User: What surface does my binder cover on this GyrI-like small molecule binding protein from Micromonosporaceae?

The target sequence is: MTGPVAHGALLLSINYGMFTFRDRWCDAGDDDGARQASRRTVVGASTYQVVAQAMSDRARLTVRVWAVRPASAEPGWDGTHEMELHCPTGEMVADEIAGGSPEVVRLPEPGVYGLRAHWRDRESTHEEIIRAIGDGEAVERLHGKEQFLFDMWRIGPLPPEDDDEEFQEELAHWS

The starting minibinder is: MTREEILAEVARRVDEVLDKAEEMAEDNPEIDVEPMMLNVYLYASEQGIPPEEVKEIIQEAKERR

Model: It covers loops and neighboring helices. The binder's first helix lies against the target's Tyr16, Met18 and Arg39, while its second runs past Ser56 and Asp57 toward Ile129, Ile133 and Val139. All structures and binding outcomes here are computational predictions, not assay measurements.

User: The binder's Leu42, in helix 2, rests on the target's Asp57 and Val139. Is it true that L42M would leave binding unaffected?

Model: No, predicted binding drops. Methionine keeps Asp57 and reaches Ile133 but gives up Val139, so its flexible chain may fit less snugly than leucine. The starting sequence remains the working design.

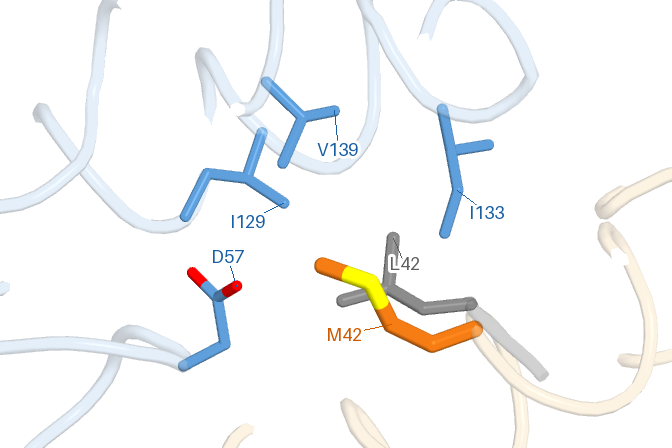
L42M near the target's Asp57, Ile133 and Val139, with the old side chain gray, the new one orange and target residues blue. These views use one predicted model apiece and draw its polar contacts as dashes; only those that persist from model to model count as bonds in the text.

User: My Lys20 lies against the target's Tyr16, near the similarly charged Arg35, and my Leu38 touches Ser56, Asp57 and Ile129. Would K20S with L38I hurt how the binder sticks?

Model: No, the prediction shows no real effect, and neither mutation is kept. Serine removes the charge but has no lasting contact. Isoleucine exchanges Ser56 for the target's His126 and Ile130. Gains and losses may cancel, though this step cannot separate them.

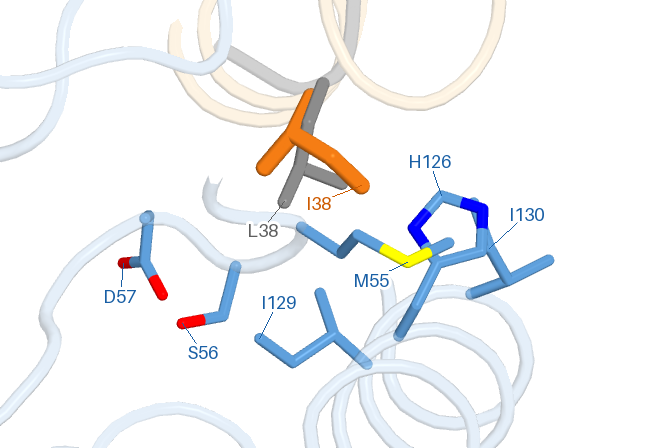
L38I beside the target's Asp57, His126, Ile129 and Ile130.

User: My Ile31, in a loop, leans on the target's Arg39, and Leu38 still meets Ser56, Asp57 and Ile129. Is I31M with L38F harmful or helpful?

Model: Harmful, in the model, so both are discarded. Methionine only grazes Arg39, while phenylalanine trades Ser56 for Ile133. The binder shifts, losing Val17's contact with the target's Tyr16 and Asn39's hydrogen bond to the target's Ile14 backbone. The bulky ring could be responsible, but so could the loosened loop contact.

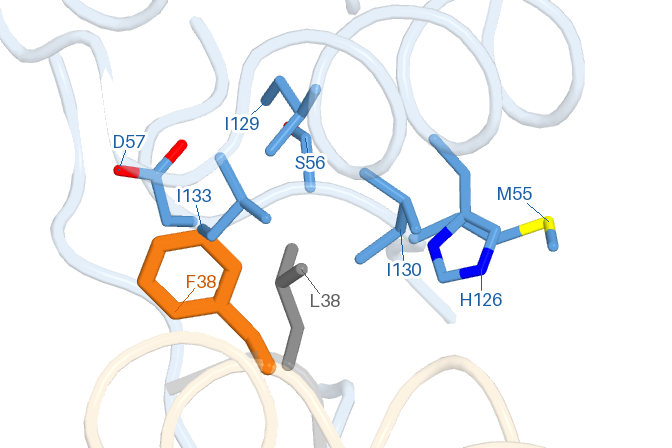
L38F beside the target's Asp57, Ile129 and Ile133.

User: My Lys20 sits by the target's Tyr16 and Arg35, and my Tyr41 rests on Ile133. So if I introduce K20L and Y41K, does binding go down?

Model: No, it is predicted to go up, and both enter the working design. Leu20 touches Tyr16 and Met18, with no positive charge to repel Arg35. Lys41 just brushes Ile130 and Ile133, while the binder's Leu42 now reaches Ile133. Position 20 looks the likelier source of the gain, but this step alone cannot establish that.

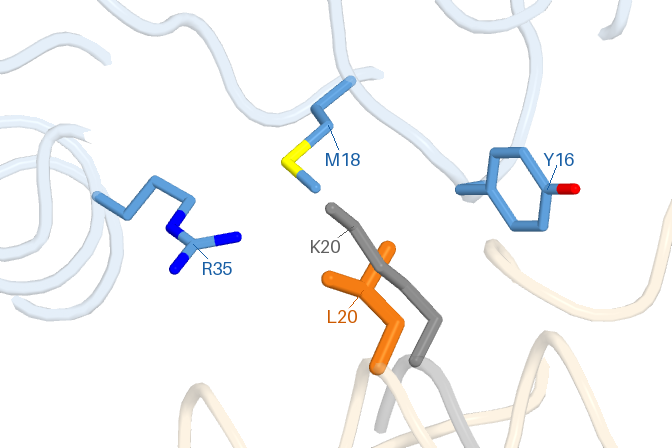
K20L with the target's Tyr16, Met18 and Arg35.

User: My Pro51, in helix 3, has no stable contact with the target. Is it true that P51L would leave binding unaffected?

Model: No, computed binding rises, and Leu51 joins the working design. It settles against the target's Ile133, and the binder's Leu38 picks up His126. The longer nonpolar side chain probably buries more of the hydrophobic surface around Ile133.

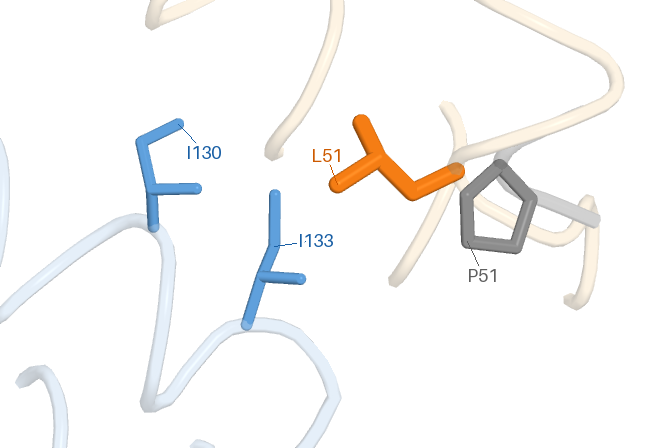
P51L near the target's Ile130 and Ile133.

User: My Leu42 now touches the target's Asp57, Ile133 and Val139. Would L42H hurt?

Model: Yes, it is predicted to hurt, so leucine stays. Histidine hydrogen-bonds to Asp57 and keeps Val139 but loses Ile133. The binder's Leu51 also leaves Ile133, and its Ser45 loses a hydrogen bond to the target's Gly134 backbone. The new polar bond apparently cannot repay the disturbed packing.

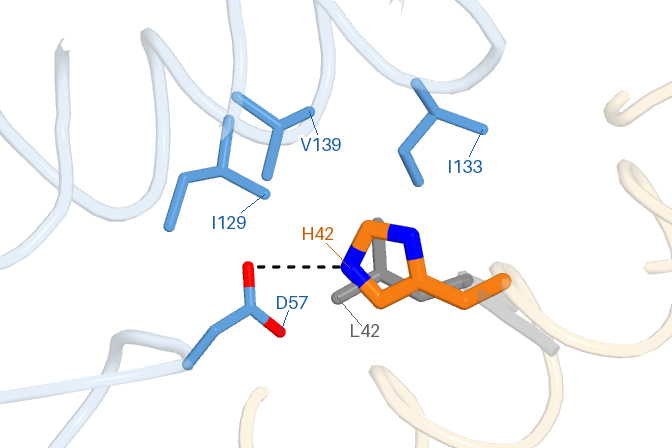
L42H among the target's Asp57, Ile133 and Val139.

User: My Leu42 and Leu51 share the target's Ile133, with Leu42 also on Asp57 and Val139. Is L42I with L51I harmful or helpful?

Model: The pair is predicted to be harmful and is set aside. Ile42 retains only Asp57, and Ile51 hardly reaches Ile133. Isoleucine branches closer to the backbone than leucine, which may leave these surfaces uncovered, though neither mutation can be blamed individually.

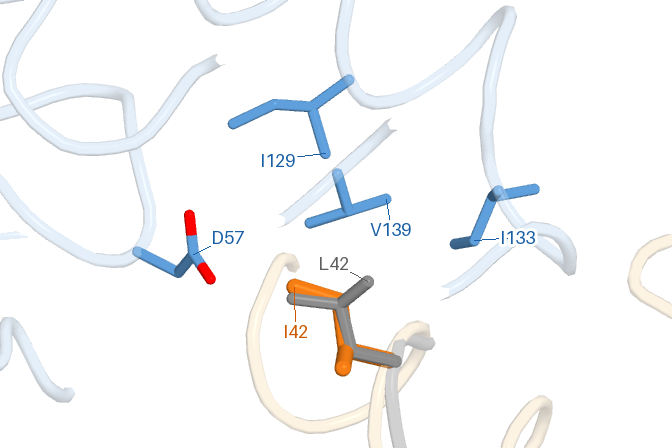
L42I near the target's Asp57, Ile133 and Val139.

User: With Leu42 still against the target's Asp57, Ile133 and Val139, if I introduce L42F, does binding go down?

Model: Yes, predicted binding falls sharply, so Leu42 remains. Phenylalanine keeps those contacts and adds Ile129, but the binder's Leu38 loses His126, Ser45 loses its bond to Gly134, and Leu51 loses Ile133. The ring seems to gain its contacts by displacing its neighbors.

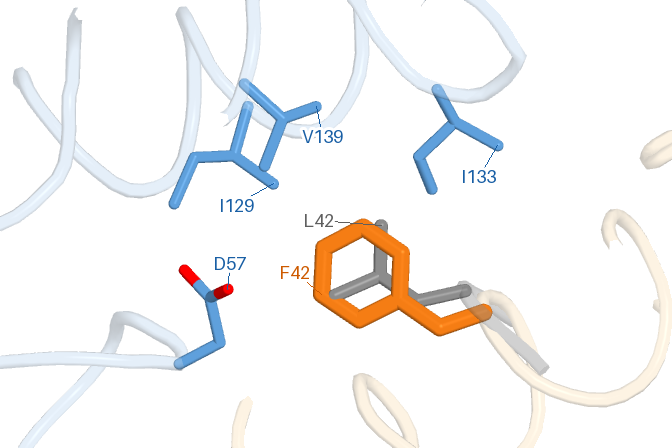
L42F with the target's Asp57, Ile129, Ile133 and Val139.

User: My Lys41 only skims the target's Ile130 and Ile133. Is it true that K41Y would leave binding unaffected?

Model: Yes, it is essentially unaffected in the prediction, and Lys41 stays. Tyrosine lies against both isoleucines without an evident benefit. Since this reverses Y41K, it suggests that K20L supplied that pair's gain.

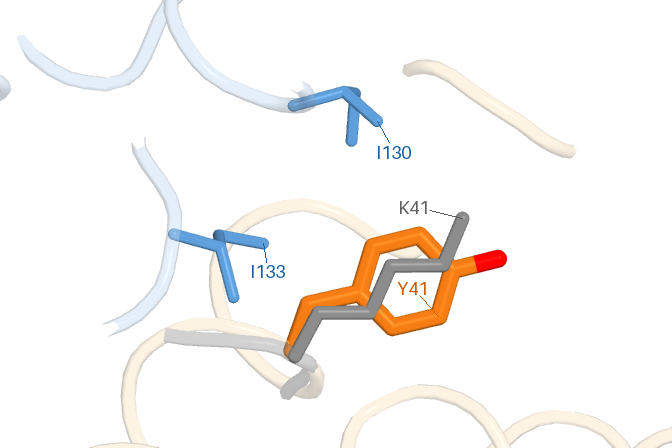
K41Y beside the target's Ile130 and Ile133.

User: My Met36, in helix 2, presses on the target's Tyr16. Would M36H hurt?

Model: Yes, the predicted loss is large, and methionine is retained. Histidine still touches Tyr16 and even hydrogen-bonds to its backbone, so the contacts alone don't explain this. A rigid, polar ring may be costly to bury where a pliable, nonpolar chain fits.

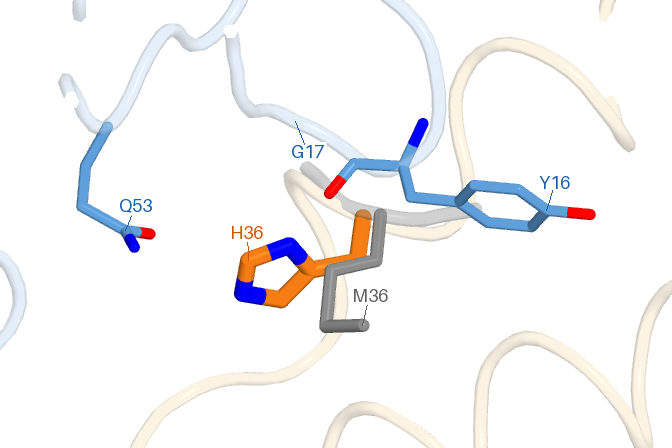
M36H near the target's Tyr16, Gly17 and Gln53.

User: My Leu38 sits among the target's Ser56, Asp57, His126 and Ile129. Is L38R harmful or helpful?

Model: Very harmful, by prediction, so Leu38 stays. The model cannot place this variant reliably, leaving no trustworthy contacts to describe. Although Asp57 offers an opposite charge, arginine is probably too long and polar for this spot.

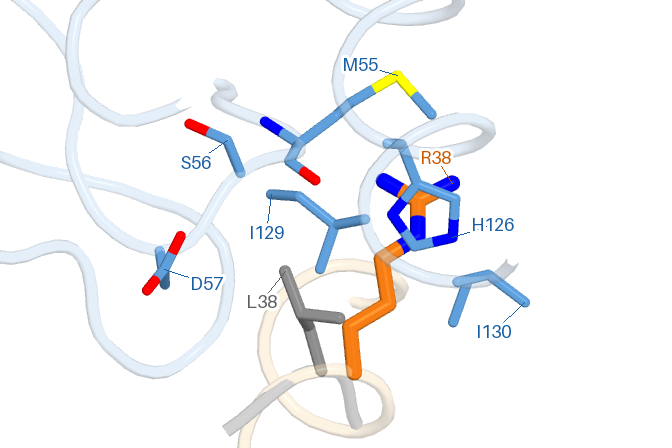
L38R overlaid on the working design's pose, near the target's Ser56, Asp57, His126 and Ile129.

User: Back to my Leu42, on the target's Asp57, Ile133 and Val139. If I introduce L42E, does binding go down?

Model: Yes, it is expected to drop, and the mutation is not kept. Glutamate touches Asp57 and Ile133 but loses Val139, and the binder's Leu51 slips off Ile133. Repulsion from Asp57 probably adds to the poorer fit that other replacements here also seem to suffer.

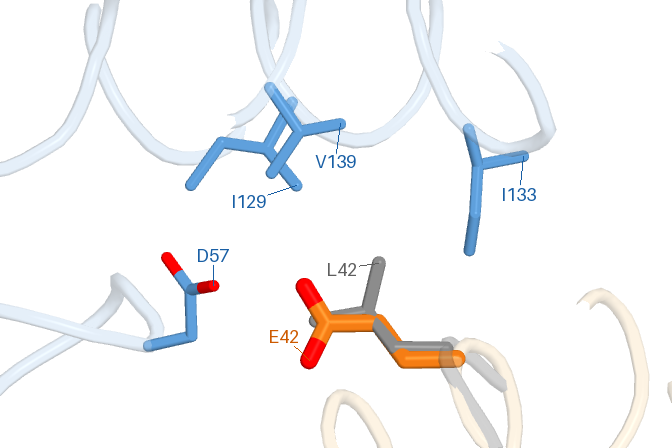
L42E beside the target's Asp57, Ile133 and Val139.

User: My Met24, in helix 1, touches the target's Met18 and Arg39, and its backbone hydrogen-bonds to Arg39. Is it true that M24F would leave binding unaffected?

Model: Yes, modelled binding is about the same, so Met24 stays. Phenylalanine preserves the Met18 contact and the hydrogen bond, while lying against Arg35 instead of Arg39. This looks like an even exchange.

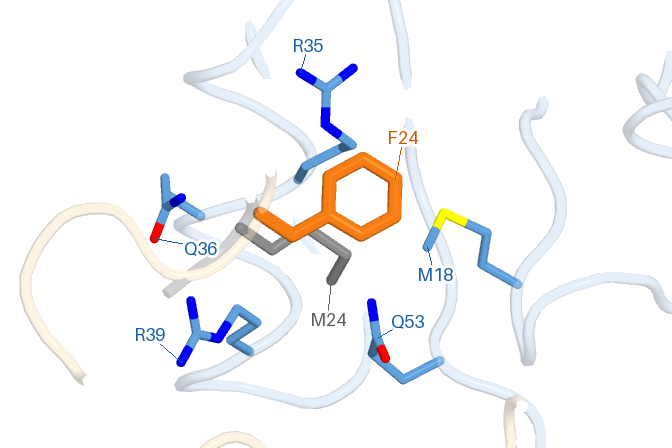
M24F with the target's Met18, Arg35 and Arg39.

User: My Glu23, also in helix 1, makes only glancing contact with the target's Arg35. Would E23R hurt?

Model: No, it likely has no real effect on predicted binding, and Glu23 remains. Arginine is just as loosely engaged with Arg35, which may be why reversing the charge matters so little.

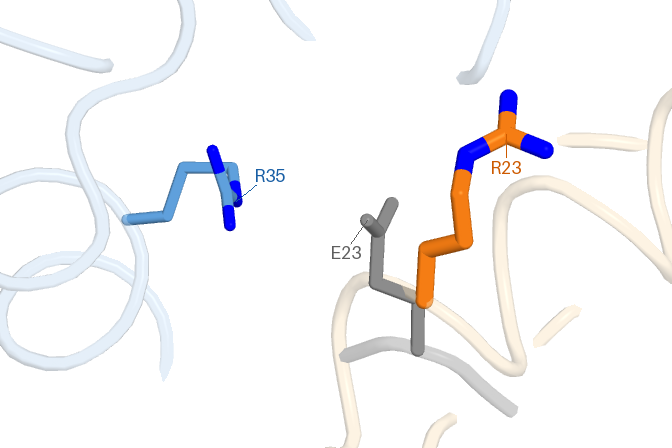
E23R near the target's Arg35.

User: My Ser45, in helix 2, touches the target's Ile133 and hydrogen-bonds to the Gly134 backbone. Is S45Y harmful or helpful?

Model: Strongly harmful in the prediction, so serine stays. Tyrosine contacts both residues but loses the hydrogen bond, and the binder's Leu42 comes away from Val139. This close approach to the target's backbone probably needs a small side chain.

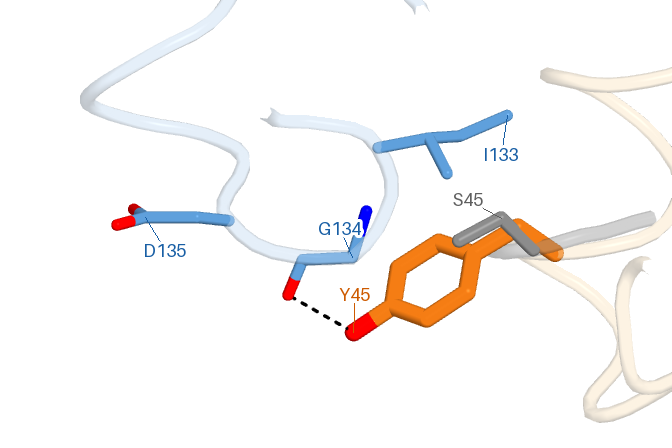
S45Y beside the target's Ile133, Gly134 and Asp135.

User: My Ile31 still leans on the target's Arg39. So if I introduce I31V, does binding go down?

Model: No, computed binding holds steady, and the working design keeps Ile31. Valine maintains the Arg39 contact, suggesting that isoleucine's extra carbon contributes little.

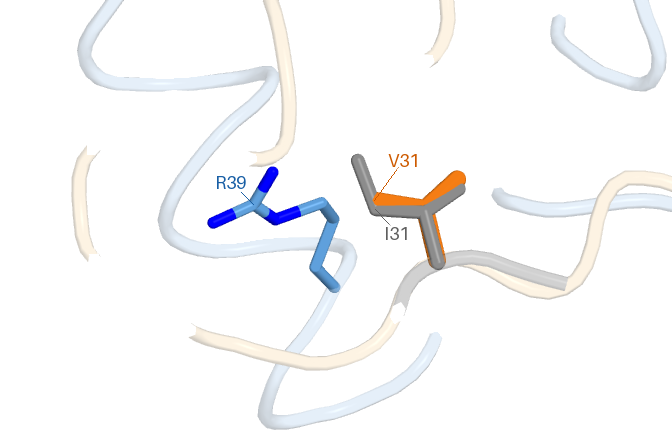
I31V next to the target's Arg39.

User: My Leu20 lies against the target's Tyr16 and Met18. Is it true that L20D would leave binding unaffected?

Model: No, predicted binding drops, and Leu20 stays. Aspartate forms a salt bridge with Arg35 but abandons Tyr16 and Met18. The binder's Met24 also loses Met18 and its hydrogen bond to Arg39. Nonpolar packing appears to be worth more here than the charge pair.

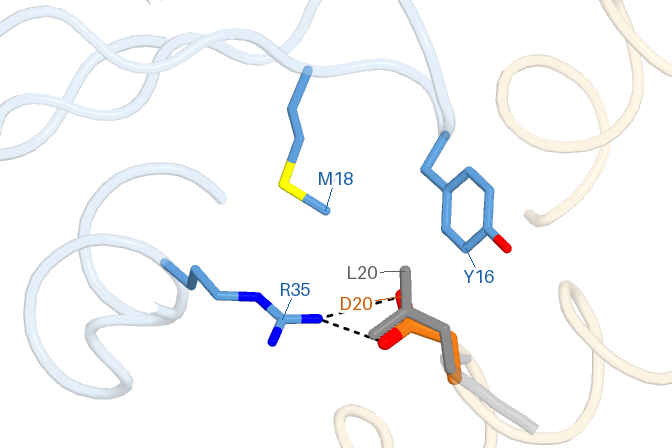
L20D with the target's Tyr16, Met18 and Arg35.

User: Which design comes out best overall?

Model: The one carrying K20L, Y41K and P51L, which is predicted to bind far better than the start, with a confidently modelled interface.

Its sequence is: MTREEILAEVARRVDEVLDLAEEMAEDNPEIDVEPMMLNVKLYASEQGIPLEEVKEIIQEAKERR

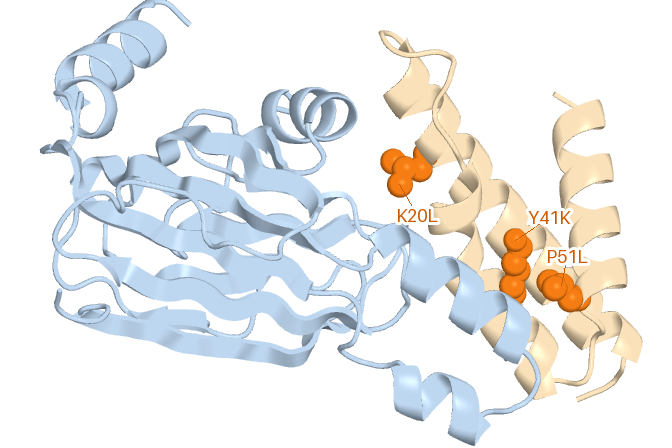
The final complex, with the target pale blue, the binder pale orange and side chains that differ from the start as orange spheres.

User: What does this target want from a binder?

Model: The predictions favor well-fitted nonpolar side chains on two patches. Around the target's Tyr16 and Met18, they favor leucine at binder position 20 and methionine at 36, with methionine or phenylalanine at 24. Along the stretch from the target's Asp57 to Ile129, Ile133 and Val139, they favor leucines at binder positions 38, 42 and 51, with a small hydrogen-bonding serine at 45 facing Gly134. The binder's Asn39 also bonds to the target's Ile14 backbone and Asn15, though it is never varied. Positions 23, 31 and 41 tolerate the single mutations tried.

The predictions argue against bulky rings at binder positions 42 and 45, arginine at 38, and exchanging nonpolar packing for a hydrogen bond or salt bridge at 20, 36 or 42. On this surface, a new contact appears most useful when it leaves the neighboring ones intact.